Biochemist: The target is a SnoaL-like domain-containing protein from Fulvivirga: MSYLEKEKELQTMVNTGQLMDAFEKFYAEDVVLVEPSGDKFVGKEEARKHEIEFLGKVEAFHSAGITKITSNEEEATTCAEVWMEVTFKGMDAPMKLEQVAVKQWEGDQVKHERFYFNA

The starting nanobody, numbered sequentially along its chain, is: QVQLVESGGGLVQAGGSLRLSCAASGSISRFLFMGWYRQAPGKERELVAAISNADSTSYADSVKGRFTISRDNAKNTVYLQMNSLKPEDTAVYYCNFGKSPLFFRSDDSGGYWGKGTPVTVSS

Co-folded model of the target and the binder:
Amino acid sequence: MSYLEKEKELQTMVNTGQLMDAFEKFYAEDVVLVEPSGDKFVGKEEARKHEIEFLGKVEAFHSAGITKITSNEEEATTCAEVWMEVTFKGMDAPMKLEQVAVKQWEGDQVKHERFYFNA
Amino acid sequence: QVQLVESGGGLVQAGGSLRLSCAASGSISRFLFMGWYRQAPGKERELVAAISNADSTSYADSVKGRFTISRDNAKNTVYLQMNSLKPEDTAVYYCNFGKSPLFFRSDDSGGYWGKGTPVTVSS
């Protein structure tokens, strides 16, 4: 299975609301996540904690999708432009969030991911 | 590091209007989530208005129809237009820019906060 196919499988799980399942299946125990600010979350335990906090603030998950996806198979690198629509607890309307995620893979697992976005 | 400075607060009569500004020292296009929070004395800080990087907006029920959030990426500034102000809107108002975690995240554990701007609405 190519890295592009792995990324598509991951994103399909996210798009169908299986966010924690995708996280547990595809992310390495020593993963490093880098925010657009340059701040880092080091390790799957830290990343899990932050994702649970996020989900705890969501009243409803509506939908998600991919607008662009590509890979460099030789470098084990994938890049996806994605969006998600959620309603946060206490708020009156859905909000759409957009970003680019660049992943470095090692085997079947994501070892490094950096997030970008532009408005 | 991004620094946030709120301004535009003050004393206003009930029914009046104020426009709050949140000026950032860096590009606001780097954030998924930008929000205005308020904290009245003895109460927890609450989110009252939010705008996403896709320009989706949402509001707490208590301010819907009266408050409008907007942004100007060229000026690195987020605004809160507050109309038809009520005494219960009295609070310190803070802006917050959330960080982008694993899939998507909007909380204050990794975000940037300003020092706040006080708003007092007299009856």

Structural biologist: Every structure and binding effect here is a computer prediction rather than a measurement.

Biochemist: What do the nanobody mutations S58→K, S106→H and D107→E do together?

Structural biologist: They are predicted to be very harmful. S58 in CDR2 lies against target M91, A93 and M95, where lysine may fit poorly, while the two CDR3 residues offer little contact. The variant has no reliable placement, so the cause is uncertain.

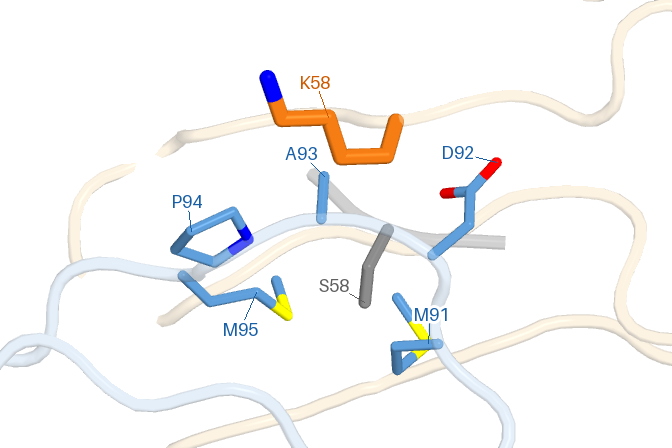
S58→K beside target M91, A93 and M95, with the old side chain gray, the new one orange and target residues blue. In every panel, a dashed line is a polar contact in that particular model; the text counts only contacts that most of the models share.

Biochemist: How about F31→I with S100→K?

Structural biologist: Predicted affinity is lower. F31 in CDR1 only grazes target F117, and S100 in CDR3 is loosely near target E35 and Q99. Such slight contacts don't explain the loss, and the new pose is uncertain.

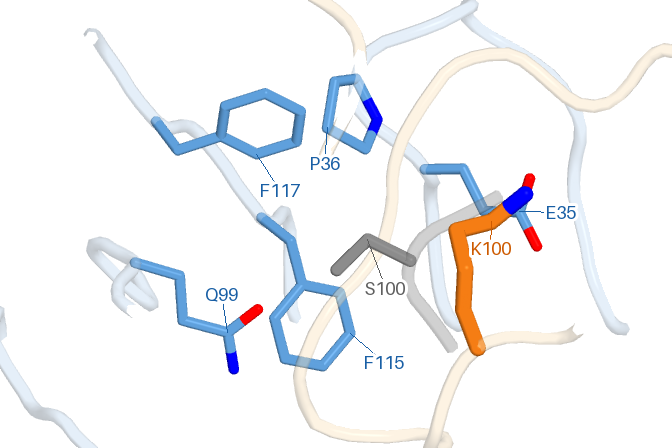
S100→K, overlaid on the earlier pose, near target E35, Q99 and F117.

Biochemist: And N53→R, L102→R and F104→H?

Structural biologist: That variant is less likely to bind, by the model. N53 in CDR2 hydrogen-bonds to the backbone of target E98. In CDR3, L102 meets target F23 and L33, and F104 meets target V82, W83 and M84. Polar replacements probably suit these greasy surfaces poorly, but there is no dependable pose to check.

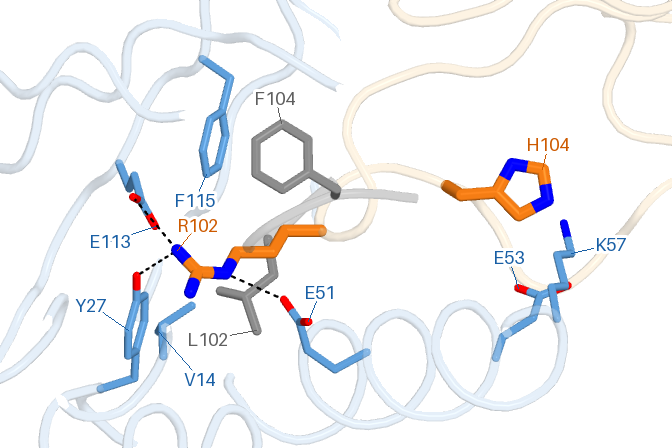
L102→R and F104→H with target Y27, E51 and F115.

Biochemist: What if L102→R is paired with K99→L?

Structural biologist: The modelled interface deteriorates, so the starting sequence remains the working design. Leucine at CDR3 position 99 loses the salt bridge to target D39. R102 still touches target E51, but gives up F23 and L33 and sits near the like charge of target K103.

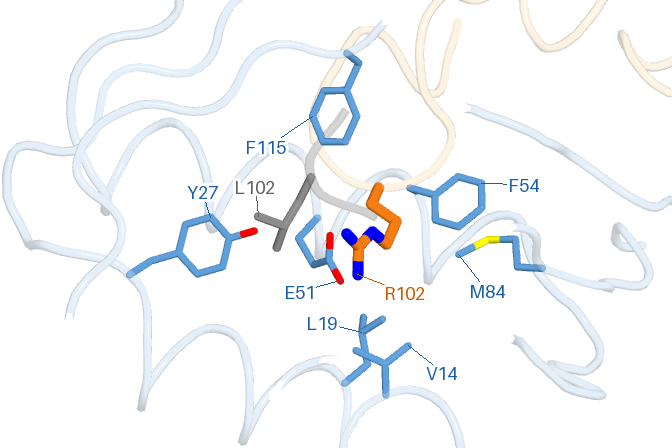
L102→R, with the old binder overlaid on the new pose, near target Y27, E51 and F54.

Biochemist: What does S29→G do?

Structural biologist: It is predicted to be helpful and joins the working design. This CDR1 serine skims target F117, N118 and A119; glycine skims only F117. Elsewhere, binder K99 gains a salt bridge to target E53, and binder D107 a hydrogen bond to the target's S37 backbone. Glycine's flexibility may let the loops settle differently.

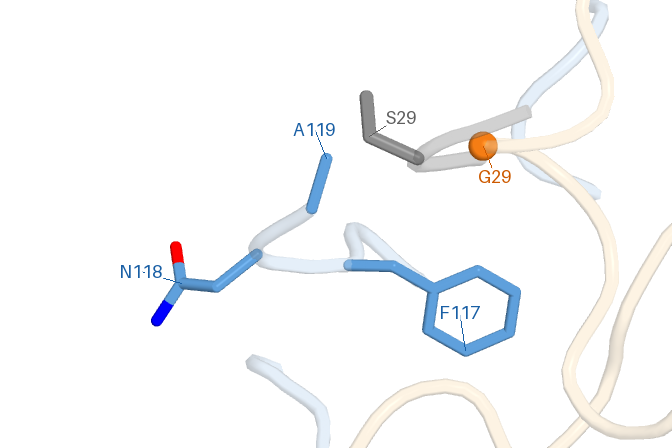
S29→G beside target F117, N118 and A119.

Biochemist: And S52→G with D107→N?

Structural biologist: The pair is predicted to be harmless, but brings no gain and isn't kept. Glycine loses the CDR2 serine's hydrogen bond to the target's K96 backbone. Asparagine keeps the bond to target S37's backbone and removes a negative charge near target E35. The effects may cancel.

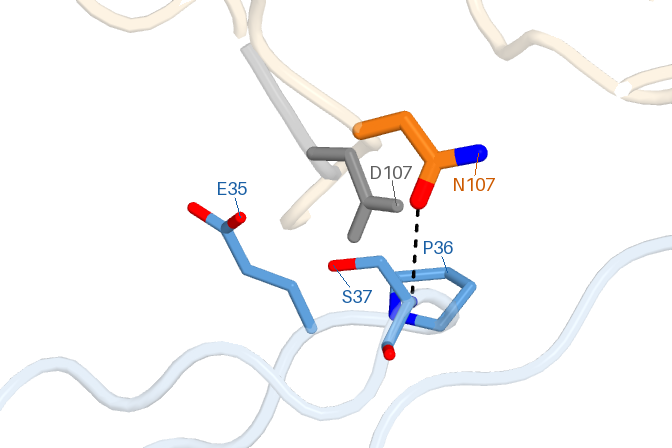
D107→N beside target E35, P36 and S37.

Biochemist: How do R30→L and S100→T fare?

Structural biologist: Predicted affinity is about the same, and the working design stands. R30 in CDR1 rests against target P36 and S37, while leucine retains only P36. Either side chain at binder position 100 makes little contact.

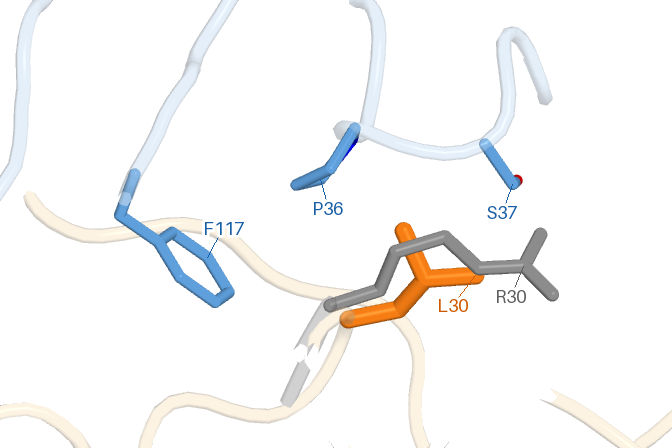
R30→L near target P36, S37 and F117.

Biochemist: What about P101→R?

Structural biologist: The model makes binding less likely. This CDR3 proline sits against target F54 and L97; arginine instead reaches target H50 and forms a salt bridge with E51. The new charge pair apparently doesn't make up for proline's nonpolar contacts or rigidity.

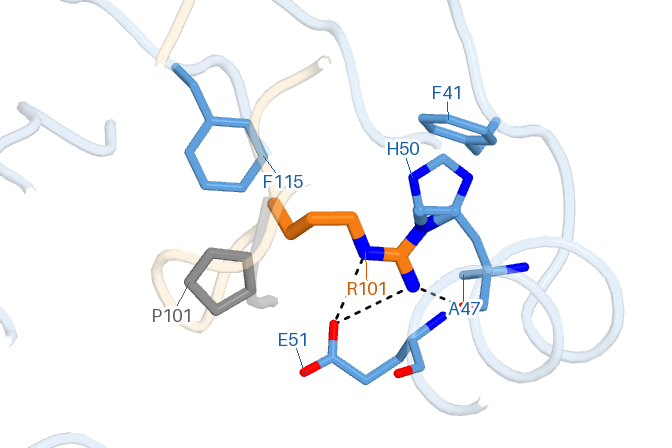
P101→R, with the old binder overlaid on the new pose, near target H50 and E51.

Biochemist: And S58→A with L102→I?

Structural biologist: The modelled interface improves, and both are carried forward. Alanine keeps serine's contacts with target M91, A93 and M95, so the hydroxyl seems dispensable. Isoleucine retains target F23, A47 and E51 and adds L33 and H50. Its branching may fit better, though neither mutation is tested alone.

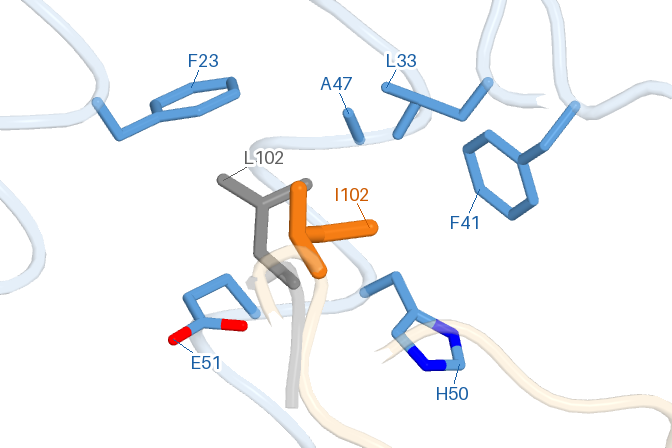
L102→I among target F23, L33, A47, H50 and E51.

Biochemist: How does P101→R behave in this background?

Structural biologist: Predicted affinity is much lower. Arginine trades target F54 for M84 and a salt bridge with E51. The nanobody shifts, and its I102 loses target F23 and L33, suggesting that accommodating arginine disrupts neighboring packing.

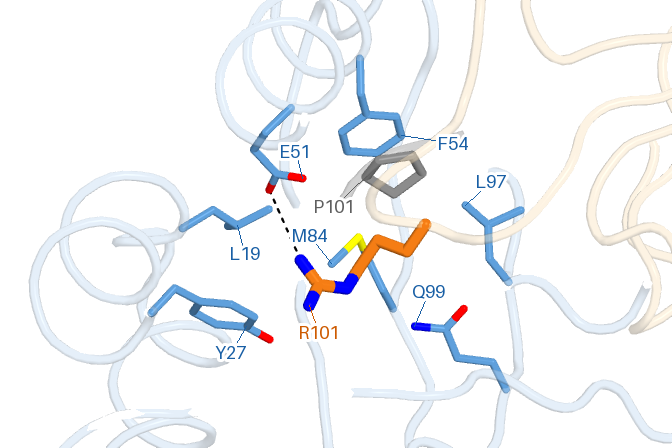
P101→R near target E51, F54 and M84.

Biochemist: What happens with Y59→F, R105→N and S106→D?

Structural biologist: The modelled interface deteriorates sharply. Position 59 in CDR2 keeps its backbone bonds to target D92, so suspicion falls on CDR3. There, R105 forms a salt bridge with target E35, hydrogen-bonds to H50 and lies along L33, F41 and F115, while binder S106 touches target F117. Neither replacement holds a lasting contact.

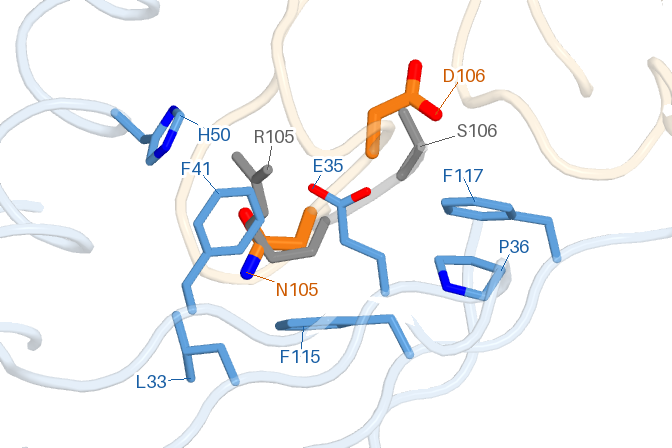
R105→N and S106→D near target E35, H50, F115 and F117.

Biochemist: And N53→D with F104→R?

Structural biologist: This variant is far less likely to bind, by the model. D53 keeps the bond to target E98's backbone. R104, however, leaves the target patch around V82, W83, M84 and L97 for F115, and the pose changes. Losing the aromatic ring is the likelier cause.

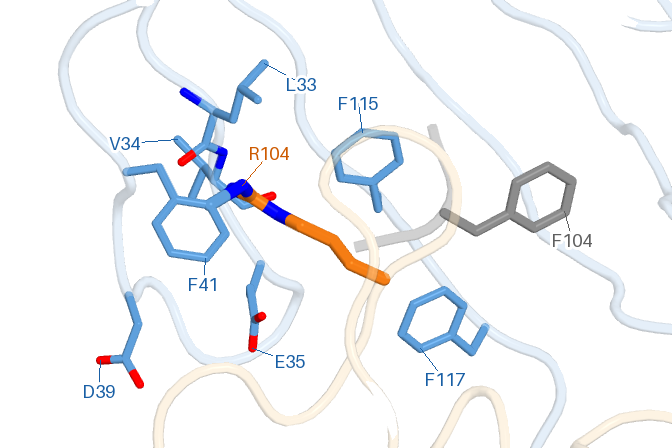
F104→R near target E35, F41 and F115.

Biochemist: What does S100→R do alone?

Structural biologist: It is predicted to be harmful. Arginine preserves serine's backbone bond to target H50 and adds a salt bridge with target E35, but binder R105 loses target L33 and F41. The two arginines may compete for that region.

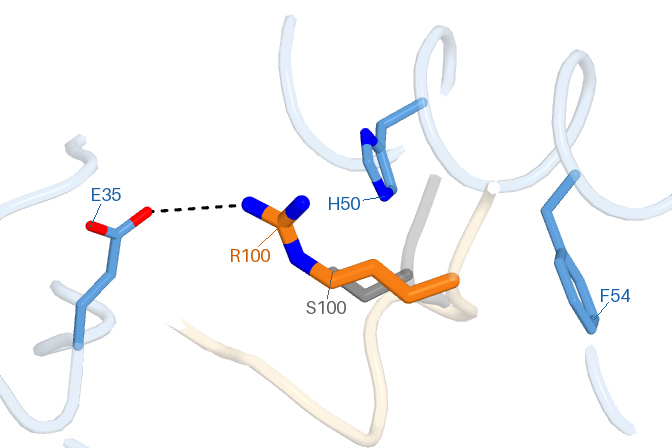
S100→R near target E35, H50 and F54.

Biochemist: How about F31→Y, Y59→V and K99→P?

Structural biologist: Predicted affinity is higher, and all three enter the working design. Y31 still only brushes target F117, and V59 keeps the backbone bonds to target D92. P99 retains target K57 and adds F88, perhaps also stiffening CDR3. In the framework, D61 gains a backbone bond to target G90, although binder K64 loses its salt bridge to target D92. No single mutation can take the credit.

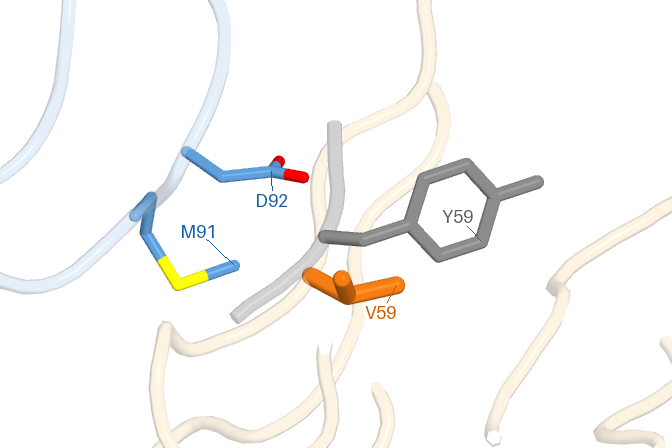
Y59→V beside target M91 and D92.

Biochemist: What about F103→V with F104→S?

Structural biologist: Predicted affinity falls steeply. F103 in CDR3 nestles among target L10, V14, L19, A22, F23 and Y27, and binder F104 covers the target strands around M84 and L97. In the shifted pose, valine reaches only target K57 and serine has no stable partner. Both seem too small to replace the rings.

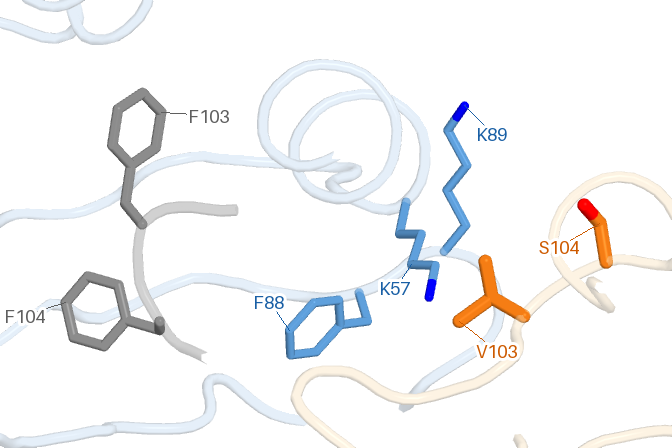
F103→V and F104→S, with the old binder overlaid on the new pose, near target K57, F88 and K89.

Biochemist: And Y31→N, S52→D and I102→L?

Structural biologist: Together they are predicted to be very harmful. N31 stays peripheral, and D52 keeps the bond to target K96's backbone. The nanobody moves, though, and its residue 102 exchanges the target pocket around F23, L33 and A47 for F115. Leucine occupies that pocket in earlier designs, so it is hard to blame alone.

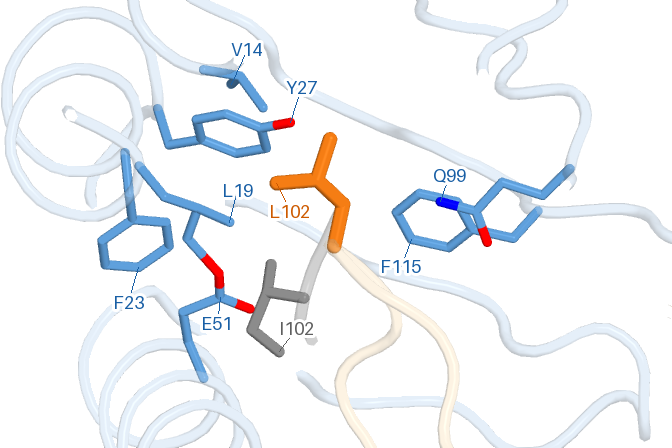
I102→L near target F23, E51 and F115.

Biochemist: What does T57→Y do?

Structural biologist: Binding becomes much less likely, by the model. Both side chains at this CDR2 position scarcely reach target A93, P94 and M95. Binder P101 loses target M84 and binder I102 loses target F41, but the local contacts don't explain so large a drop.

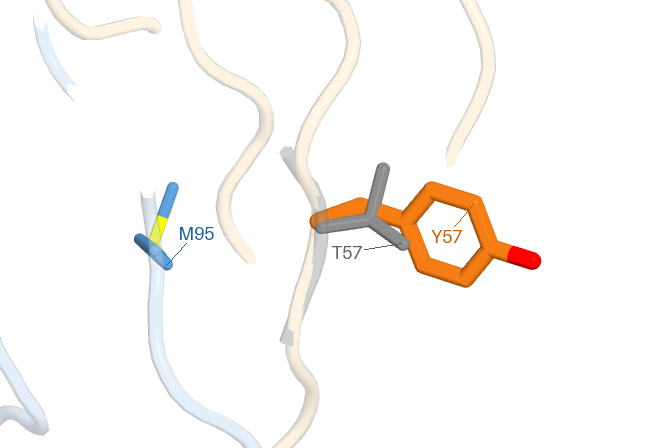
T57→Y beside target M95.

Biochemist: Which design is best overall?

Structural biologist: The one carrying S29→G, F31→Y, S58→A, Y59→V, K99→P and L102→I, with a confidently modelled interface and much higher predicted affinity than the start: QVQLVESGGGLVQAGGSLRLSCAASGSIGRYLFMGWYRQAPGKERELVAAISNADSTAVADSVKGRFTISRDNAKNTVYLQMNSLKPEDTAVYYCNFGPSPIFFRSDDSGGYWGKGTPVTVSS

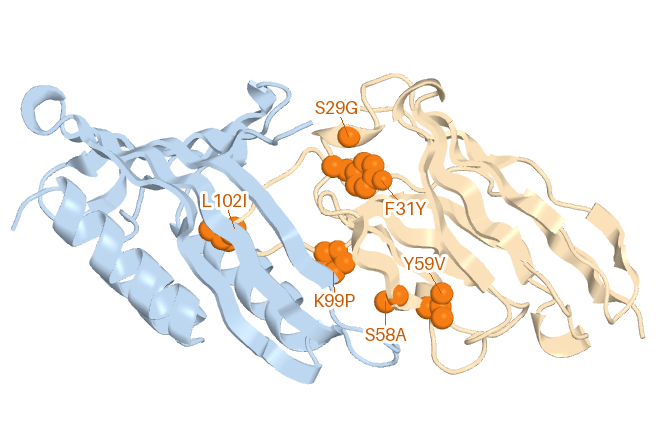
The final complex, with the target pale blue, the binder pale orange and the mutated side chains as orange spheres.

Biochemist: So what does this target want from a binder?

Structural biologist: The predictions favor a hydrophobic CDR3 segment: proline at 101 against target F54, isoleucine at 102 against target F23 and L33, and phenylalanines at 103 and 104 against the target's helices and strands, respectively. Beside these, they favor arginine at 105 to pair with target E35, and accept proline at 99.

CDR2 supplies hydrogen bonds from S52, N53 and S56 to the target backbone at K96 and E98, a small side chain at 58 against target M91 and M95, and backbone bonds from 59 to target D92. In CDR1, glycine is favored at 29.

The predictions argue against arginine at binder positions 100 and 101, even with a new salt bridge, and against tyrosine at 57. Combined mutations also suggest avoiding charge at 102 or 104, smaller residues at 103 and 104, and the loss of R105.